Mutating an antibody Fv against a Maritalea DUF1801 protein

The target is a DUF1801 domain-containing protein from Maritalea, and the sequence used may be just one domain of it. The site combines helical surface with neighbouring loops.

Target sequence: MSVVQTLILKIKAKTHLSDIIDQKIGEYQTAHRDVLCQLRALIHQVGANTAGCGQIVEALKWNQISFLTQKPKSGTTIRFDKNSSGTISLYVNCNTSLIERFRHHYPKDFTYIGTREVVLPADLSVVKTELAHMIAMALTYHQNKRNQI

Starting Fv: VH: DVQLQESGPSLVKPSQTLSLTCSVTGDPVAYFEWSWIRKFPGNRLEYMGYVNFIGGAVYNPSLKSRISITRDTSKNQYYLDLNSVTTEDTATYYCANGALNYWGQGTLVTVSA VL: DIVLTQSPATLSVTPGNSVSLSCRASQSVGSNLHWYQQKSHESPRLLIKAADTLMSGIPSRFSGSGSGTDFTLSINSVETEDFGMYFCQQYSNGTLTFGGGTKLEIK

The two are predicted to dock like this:
């Protein structure tokens, strides 16, 4: 299913979008499900409390749980999936400066792989403040002049 | 959900510093950005600025020489200091979250001799 | 900075009639325009975000429309609890500004 087709289905079946993401989370092992549920809740909480953040839209992109913004498209897509280390990773668009910005602010709190991946700990409580900030940066990535107000 | 409550003096003399506290319950101050807004007697609203995720602040350029917004994450509070006030600073002051969808009830501060 | 001009400054209406409040931006804000209501002795309340998205708990007689520079808040069949101040607000180009407000009062 293309990205465009996925977005169209989400708009037409908004109630079913939660069901699709719930079903996708259910495909993970129990420990991953708990982490994914916490991440989903945190994304919505951060978005609802961050100025300039558009409406959070849930989707599957490349069969990964994904979070987009619309009205406005204030940020870039955030994705979550299991990684080869047995935990969950946060992924961002590799054409952004986000991993560089995350590493600048939190050089020791996370492992960063390449230009798109943040390896998350199994227990999110130890990094929840840092993660909330990183999520806000991604969700408002296109709001460059925010820091001048 | 999130609840915000302003506190501080209701009367401040010209040339002094206006200092207000916003107490936040329901969410940790450290997780989000937090704003100050004021409403003048003519019903005009002015966005004053906010404290960001890392404790830095961003100010309305019209106030930047006089304003300080800070936070204390251990008390779950953030603060407004406005220096060198005049009678033109008489207003109702509100704290609010960064998205401006949760507001405190507001506190009237009168600047008068 | 982006200036938001609200008109009219005061709108007198008999309950039961419908009204429209205007907000014009000095440059495009896309859909990044929000509407607030403030009744006497209350805090502002977010009615509509992103031009047309009605907030949870806001009566369906409120609606918003527009994009770019011209925005409208509509109230179908005004009720007595609707009287008060209405503000538009934008967050675009890294700036946050409010309109001057429209006072909705009983005719």
């Amino acid at each position: 299913m293309s990205v465009v087709q996925t977005l169209i289905l989400k708009i037409k079946a908004k109630t079913h979008l939660s069901d699709i993401i719930d079903q996708k989370i259910g495909e993970y092992q129990t420990a991953h499900r708990d982490v994914l549920c916490q991440l989903r809740a945190l994304i919505h909480q951060v978005g609802a409390n961050t100025a300039g953040c558009g409406q959070i839209v849930e989707a599957l992109k490349w069969n990964q749980i994904s979070f987009l913004t619309q009205k406005p498209k204030s940020g870039t897509t955030i994705r979550f999936d299991k990684n080869s280390s047995g935990t969950i990773s946060l992924y961002v668009n590799c054409n952004t400066s986000l991993i560089e910005r995350f590493r600048h602010h939190y050089p020791k709190d996370f492992t960063y792989i390449g230009t798109r991946e943040v390896v998350l700990p199994a227990d999110l409580s130890v990094v929840k403040t840092e993660l909330a900030h990183m999520i806000a940066m991604a969700l408002t990535y296109h709001q460059n002049k925010r820091n001048q107000i | 959900d999130v609840q915000l409550q302003e506190s501080g003096p209701s009367l401040v003399k010209p040339s002094q510093t206006l200092s207000l506290t916003c107490s936040v319950t329901g969410d940790p101050v450290a997780y989000f950005e937090w704003s100050w807004i004021r409403k003048f007697p003519g019903n005009r609203l002015e966005y004053m600025g906010y404290v960001n995720f890392i404790g830095g602040a961003v100010y309305n350029p019209s106030l930047k020489s006089r304003i300080s917004i800070t936070r204390d994450t251990s008390k779950n509070q953030y603060y407004l200091d406005l220096n060198s006030v005049t009678t033109e600073d008489t207003a109702t002051y509100y704290c609010a979250n960064g998205a401006l969808n949760y507001w405190g009830q507001g506190t009237l501060v009168t600047v008068s001799a | 900075d982006i200036v938001l001009t609200q008109s009219p400054a005061t709108l007198s209406v008999t309950p039961g009639n419908s009204v429209s409040l205007s907000c014009r931006a000095s440059q495009s804000v896309g859909s990044n325009l929000h509407w607030y209501q403030q009744k006497s002795h209350e805090s502002p309340r977010l009615l509509i975000k992103a031009a047309d998205t009605l907030m949870s708990g806001i009566p369906s007689r409120f609606s918003g429309s527009g994009s770019g520079t011209d925005f409208t808040l509509s109230i179908n069949s005004v009720e007595t609890e609707d009287f008060g101040m209405y503000f538009c607000q934008q967050y675009s180009n890294g700036t946050l500004t409010f309109g001057g407000g429209t006072k909705l009062e009983i005719k």

The site takes in the stretch from L42 to C53, a helical face from K128 to A136, and nearby residues such as K71 and P72. Target residues carry no prefix, while H: and L: mark the antibody's heavy and light chains, each numbered sequentially rather than by an antibody scheme. All structures and outcomes here are model predictions, and none has been checked by experiment.

1. L:Y91R replaces a CDR-L3 tyrosine that rests against A51 and G52. Compared with the starting design, this is predicted to be very harmful. The variant has no reliable binding pose. Alanine and glycine offer a flat surface that suits a ring, and a flexible, charged arginine is probably a poor substitute there.

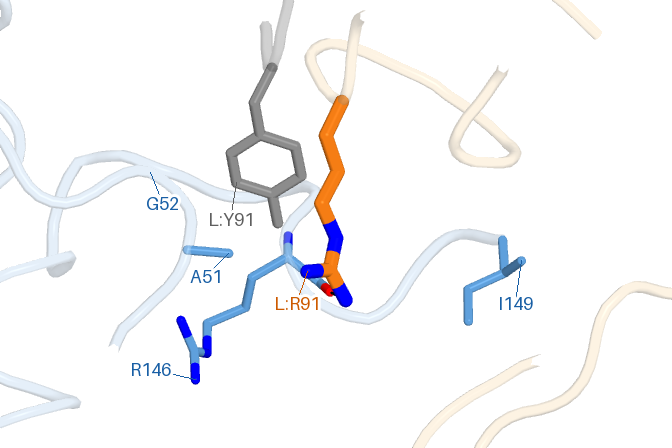
L:Y91R beside A51, G52, R146 and I149, with the old side chain gray, the new one orange and target residues blue. Dashes in these pictures mark polar contacts in a single prediction; a bond that most other predictions lack is treated as absent in the text.

2. L:G94N adds a side chain to a CDR-L3 glycine that only grazes K145, R146 and I149. The predicted effect is strongly harmful, and the complex cannot be placed with confidence. Glycine allows backbone shapes and close approaches that other residues find harder, so the loop may need either its flexibility or its small size.

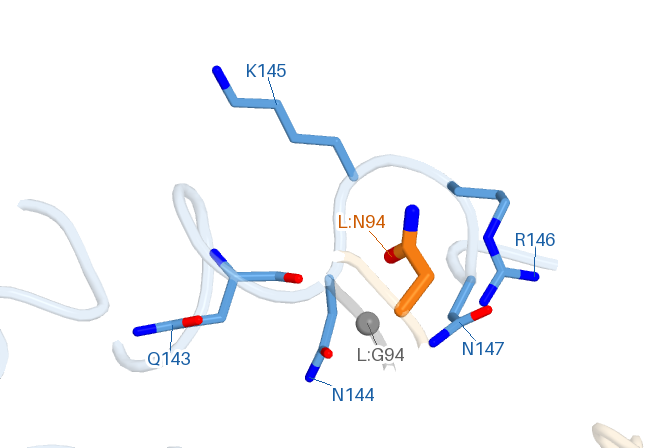
L:G94N with the target stretch from Q143 to N147.

3. H:Y50F removes the hydroxyl from a CDR-H2 tyrosine lying against I149, the target's last residue. The mutation is predicted to be harmful. The phenylalanine makes no lasting target contact, and framework residue H:Y47 also loses I149, although H:I54 gains packing on H133. The hydroxyl may help position the ring and its neighbours.

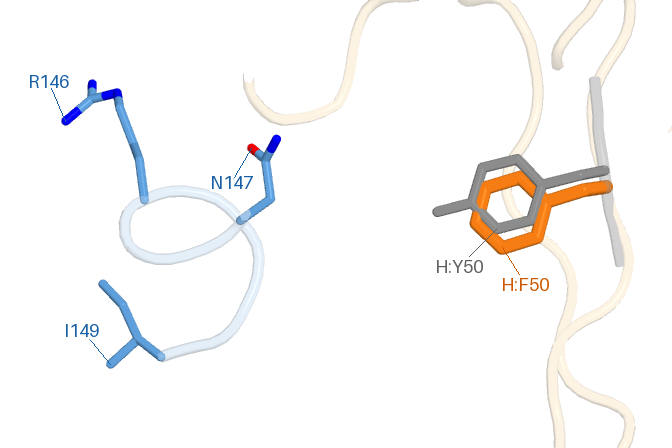
H:Y50F near R146, N147 and I149.

4. H:Y50G removes that same tyrosine's entire side chain, the one that meets I149. This is also predicted to be harmful. Glycine has no stable contact with the target, and the salt bridge from L:D52 to K71 disappears. A loss on the other chain suggests that emptying this position shifts how the whole Fv sits.

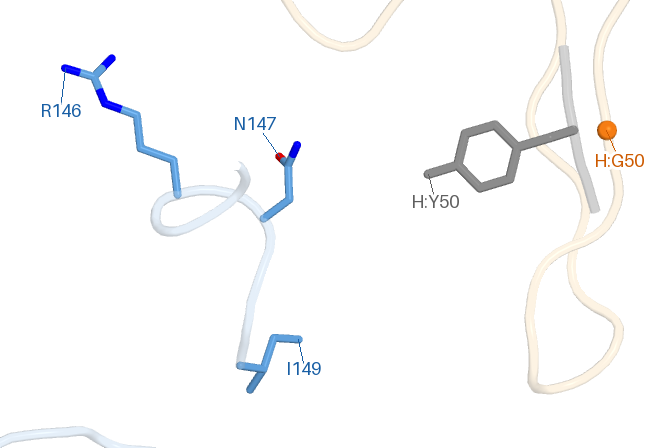
H:Y50G shown with R146, N147 and I149.

5. L:L96Y puts a ring in place of a CDR-L3 leucine that just brushes I149. It is predicted to be helpful and becomes the running best. The tyrosine settles against A51, which L:Y91 also touches, while H:Y47, H:Y50 and H:V58 all let go of I149. Covering a small hydrophobic side chain near the middle of the site seems to be worth more than holding a probably mobile chain end.

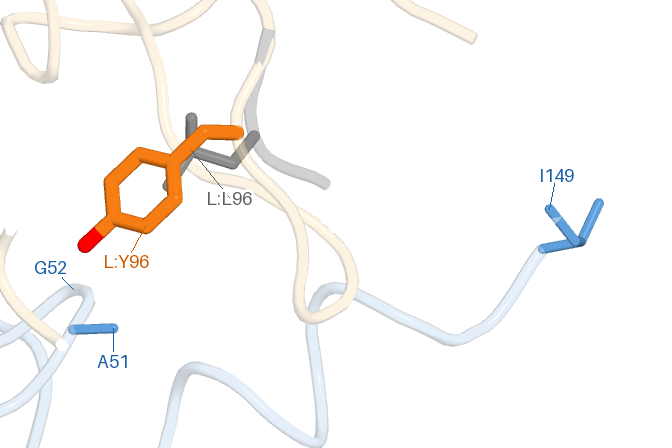
L:L96Y with A51, G52 and I149.

6. L:N32F, made on the design carrying L:L96Y, changes a CDR-L1 asparagine that sits against P72. The prediction is that it is very harmful, with no dependable pose remaining. Aromatic rings often stack well on proline, but this spot may lack the room, or may need a polar side chain.

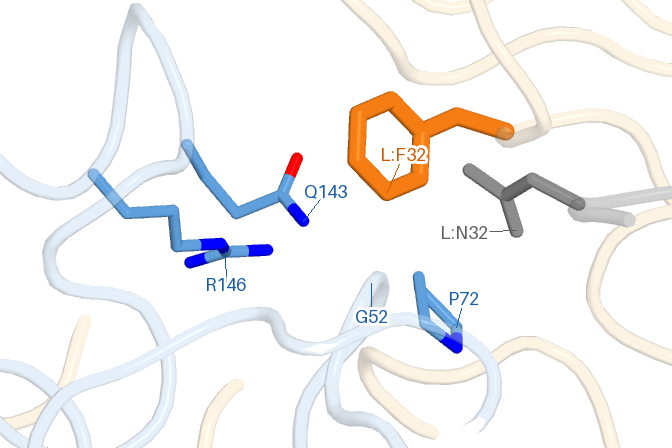
L:N32F among G52, P72, Q143 and R146.

7. H:N101Y replaces a CDR-H3 asparagine that hydrogen-bonds to the backbone of A48. Relative to the running best, it is predicted to be severely harmful. The tyrosine only skims A48, and the bond is gone. A short amide likely has the right reach for that backbone, whereas tyrosine carries its polar group much farther out.

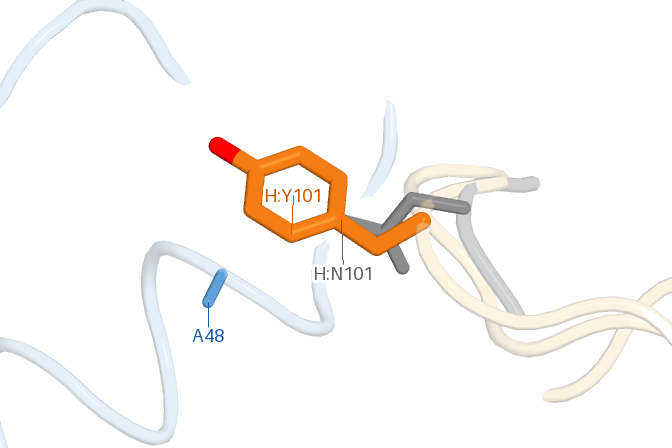
H:N101Y next to A48.

8. L:Y91F keeps the ring that lies on A51 and G52 and drops only its hydroxyl. The result is predicted to be harmful. Phenylalanine touches the same residues, so the contacts do not explain the loss. Taken with the larger penalty for arginine, it suggests that the ring does much of the work and the hydroxyl adds something too.

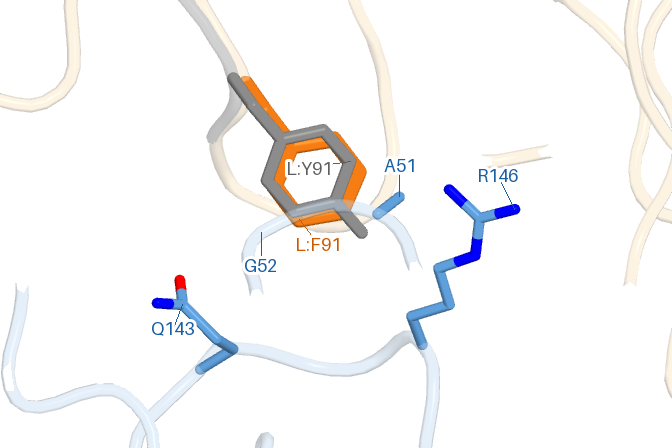
L:Y91F with A51, G52, Q143 and R146.

9. H:A99R swaps a CDR-H3 alanine nestled against N49 for a long, charged residue. It is predicted to be highly harmful, and no trustworthy pose emerges. This loop runs close to the target, so a spot that suits a methyl group probably cannot accommodate arginine.

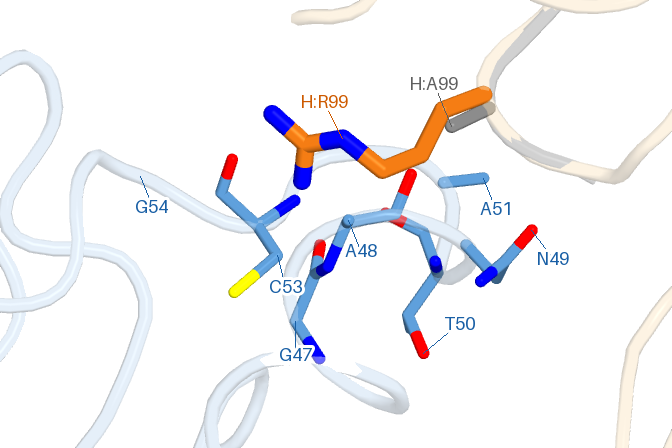
H:A99R overlaid on the earlier design's pose, with G47 to A51, C53 and G54.

10. H:F53T shrinks a CDR-H2 phenylalanine that spans A132, H133 and A136. This one is predicted to be very harmful. Threonine retains only H133, and although H:I54 picks up that histidine too, H:D27 loses its hydrogen bond to Q45. The alanines, one helical turn apart, likely form a shallow hydrophobic seat that a ring can cover and threonine cannot.

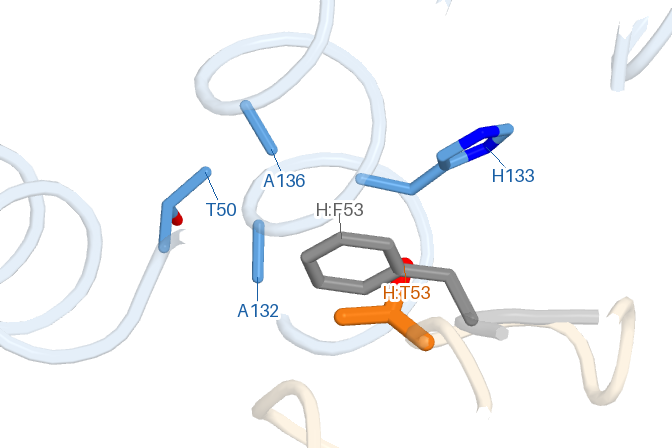
H:F53T with T50, A132, H133 and A136.

11. H:F32S takes away a CDR-H1 ring that lies across Q45, V46 and N49. The change is predicted to be harmful. Serine reaches only N49. Elsewhere, H:E33 gains a hydrogen bond to the A51 backbone and H:I54 gains packing on H133, but these apparently do not make up for uncovering Q45 and the hydrophobic V46.

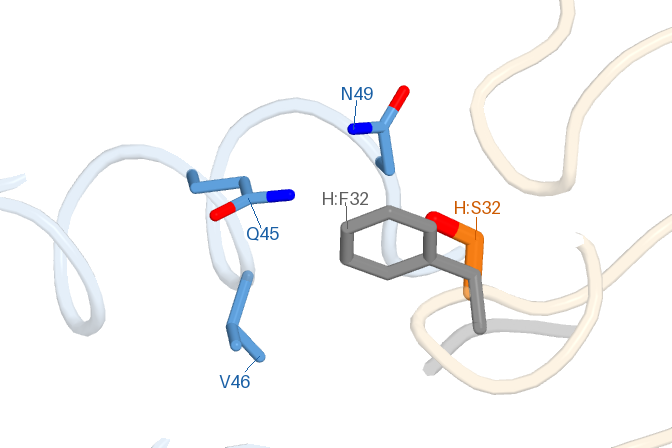
H:F32S facing Q45, V46 and N49.

12. H:I54Y enlarges a CDR-H2 isoleucine in only glancing contact with H105, Y106 and H133. A strongly harmful effect is predicted. The tyrosine does pack against H133, so the contacts give no clear reason. Its bulk might disturb neighbouring H:F53, which uses the same histidine.

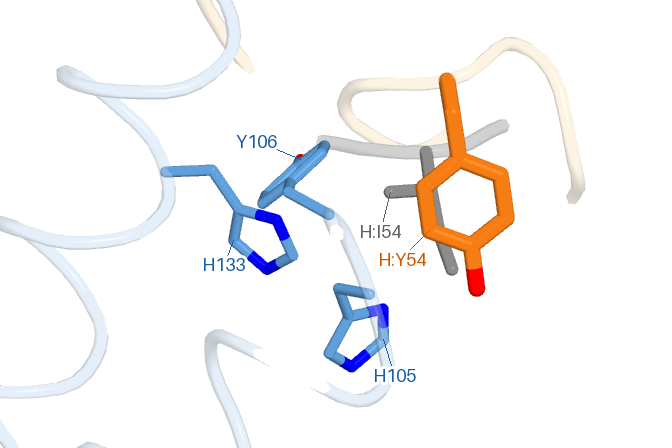
H:I54Y near H105, Y106 and H133.

13. H:A99M gives the alanine beside N49 a long but uncharged side chain. It is predicted to be very harmful, and the binding pose becomes uncertain. Since methionine and arginine both fare so poorly, size is a likelier explanation than charge.

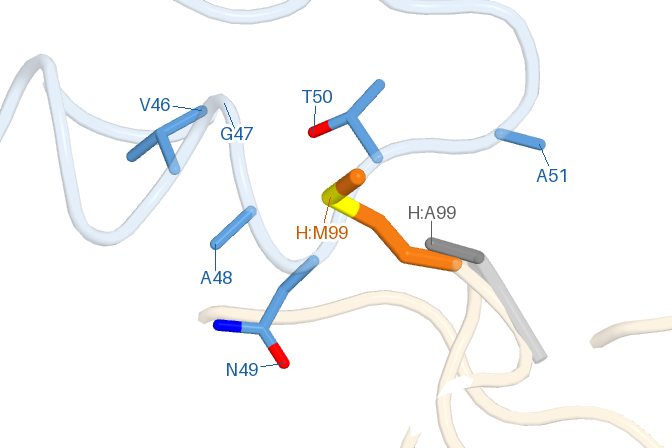
H:A99M superposed on the earlier design's pose, with V46 to A51.

14. L:N93Y alters a CDR-L3 asparagine that leans on N147. The prediction is again severely harmful, with no well-defined placement on the target. A large ring may crowd this polar stretch or distort the loop that presents L:Y91 and L:Y96.

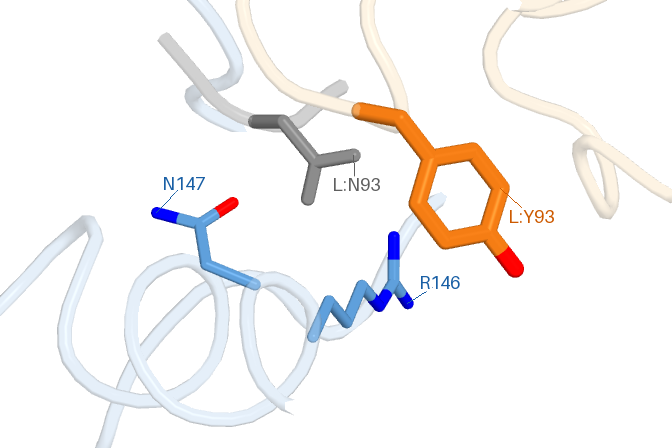
L:N93Y laid onto the earlier design's pose, beside R146 and N147.

15. H:Y50T puts a small, branched residue in place of the CDR-H2 tyrosine, which has had no persistent target contact since L:L96Y. It is predicted to be helpful and joins L:L96Y in the running best. Threonine does not engage the target either, so contacts cannot account for the gain. It may support the local strand while leaving more room for L:Y96. Phenylalanine and glycine were tried while the tyrosine still held I149, so the background may matter as much as the substitution.

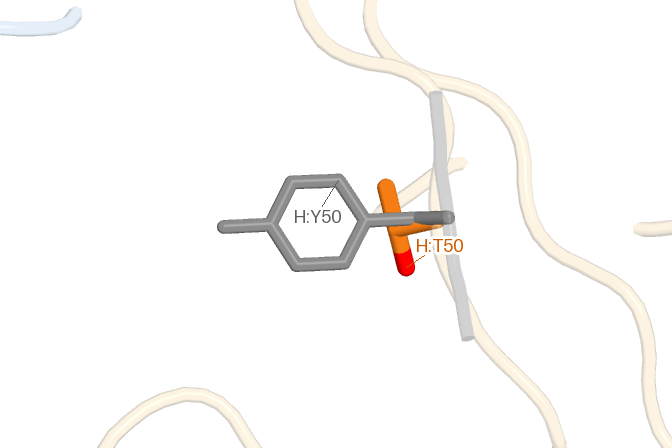
H:Y50T, with no target residue close enough to draw.

16. H:N52L, added to L:L96Y + H:Y50T, replaces a CDR-H2 asparagine with no regular target contact. It is predicted to be highly harmful, leaving no credible pose. There is no lost target contact at this position to blame. The asparagine may instead shape the turn that presents H:F53, through hydrogen bonds that leucine cannot make.

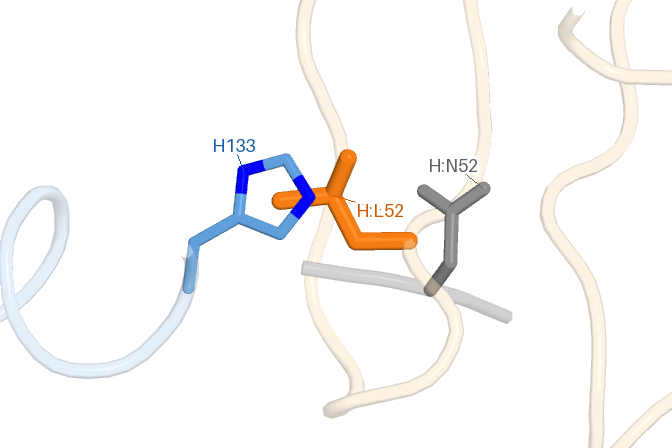
H:N52L near H133.

17. H:Y31L exchanges a CDR-H1 tyrosine resting on K128 and T129 for a smaller aliphatic residue. This is predicted to be helpful, and the variant becomes the running best. Leucine keeps both contacts and adds A132. Its branched tip probably fits more closely against the helix, extending the hydrophobic patch that H:F53 covers.

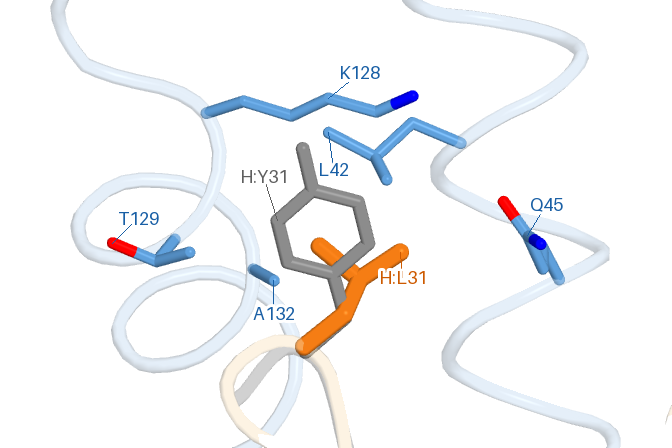
H:Y31L with L42, Q45, K128, T129 and A132.

The best design overall is L:L96Y + H:Y50T + H:Y31L. It is predicted to be a large improvement on the start, and its interface is modelled with confidence.

Final Fv: VH: DVQLQESGPSLVKPSQTLSLTCSVTGDPVALFEWSWIRKFPGNRLEYMGTVNFIGGAVYNPSLKSRISITRDTSKNQYYLDLNSVTTEDTATYYCANGALNYWGQGTLVTVSA VL: DIVLTQSPATLSVTPGNSVSLSCRASQSVGSNLHWYQQKSHESPRLLIKAADTLMSGIPSRFSGSGSGTDFTLSINSVETEDFGMYFCQQYSNGTYTFGGGTKLEIK

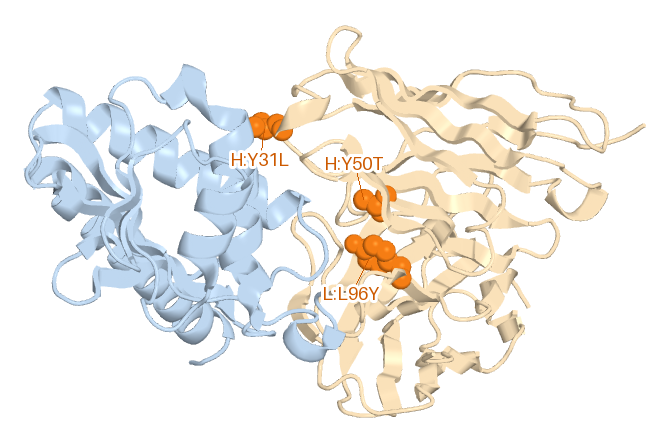
The final complex, with the target pale blue, the binder pale orange and side chains that differ from the start as orange spheres.

For this target, the predictions favor well-fitted hydrophobic cover over small residues. The helical face at T129, A132, H133 and A136 suits a ring at H:F53 and a leucine at H:L31, with H:A30 also touching T129. Q45, V46 and N49 suit the ring of H:F32. The A51 and G52 loop favors tyrosine at L:Y91, joined on A51 by L:Y96.

Short polar residues complete the modelled interface. H:D27 hydrogen-bonds to Q45, H:N97 to N49 and H:N101 to the A48 backbone, while L:D52 pairs with K71 and L:N93 makes a backbone hydrogen bond to N144. Of these, only H:N101 and L:N93 were mutated, and both do far better as asparagine than as tyrosine. H:A99 is best left small, since it packs against N49 and T50 and bonds backbone to backbone with N49.

The predictions argue against shrinking H:F32 or H:F53, and against adding bulk at H:A99, H:I54, L:N32 or L:G94. Contact with I149 appears dispensable once L:Y96 covers A51. Positions with no direct hold on the target also deserve care, as the predictions favor threonine at H:T50 in this background and keeping the asparagine at H:N52.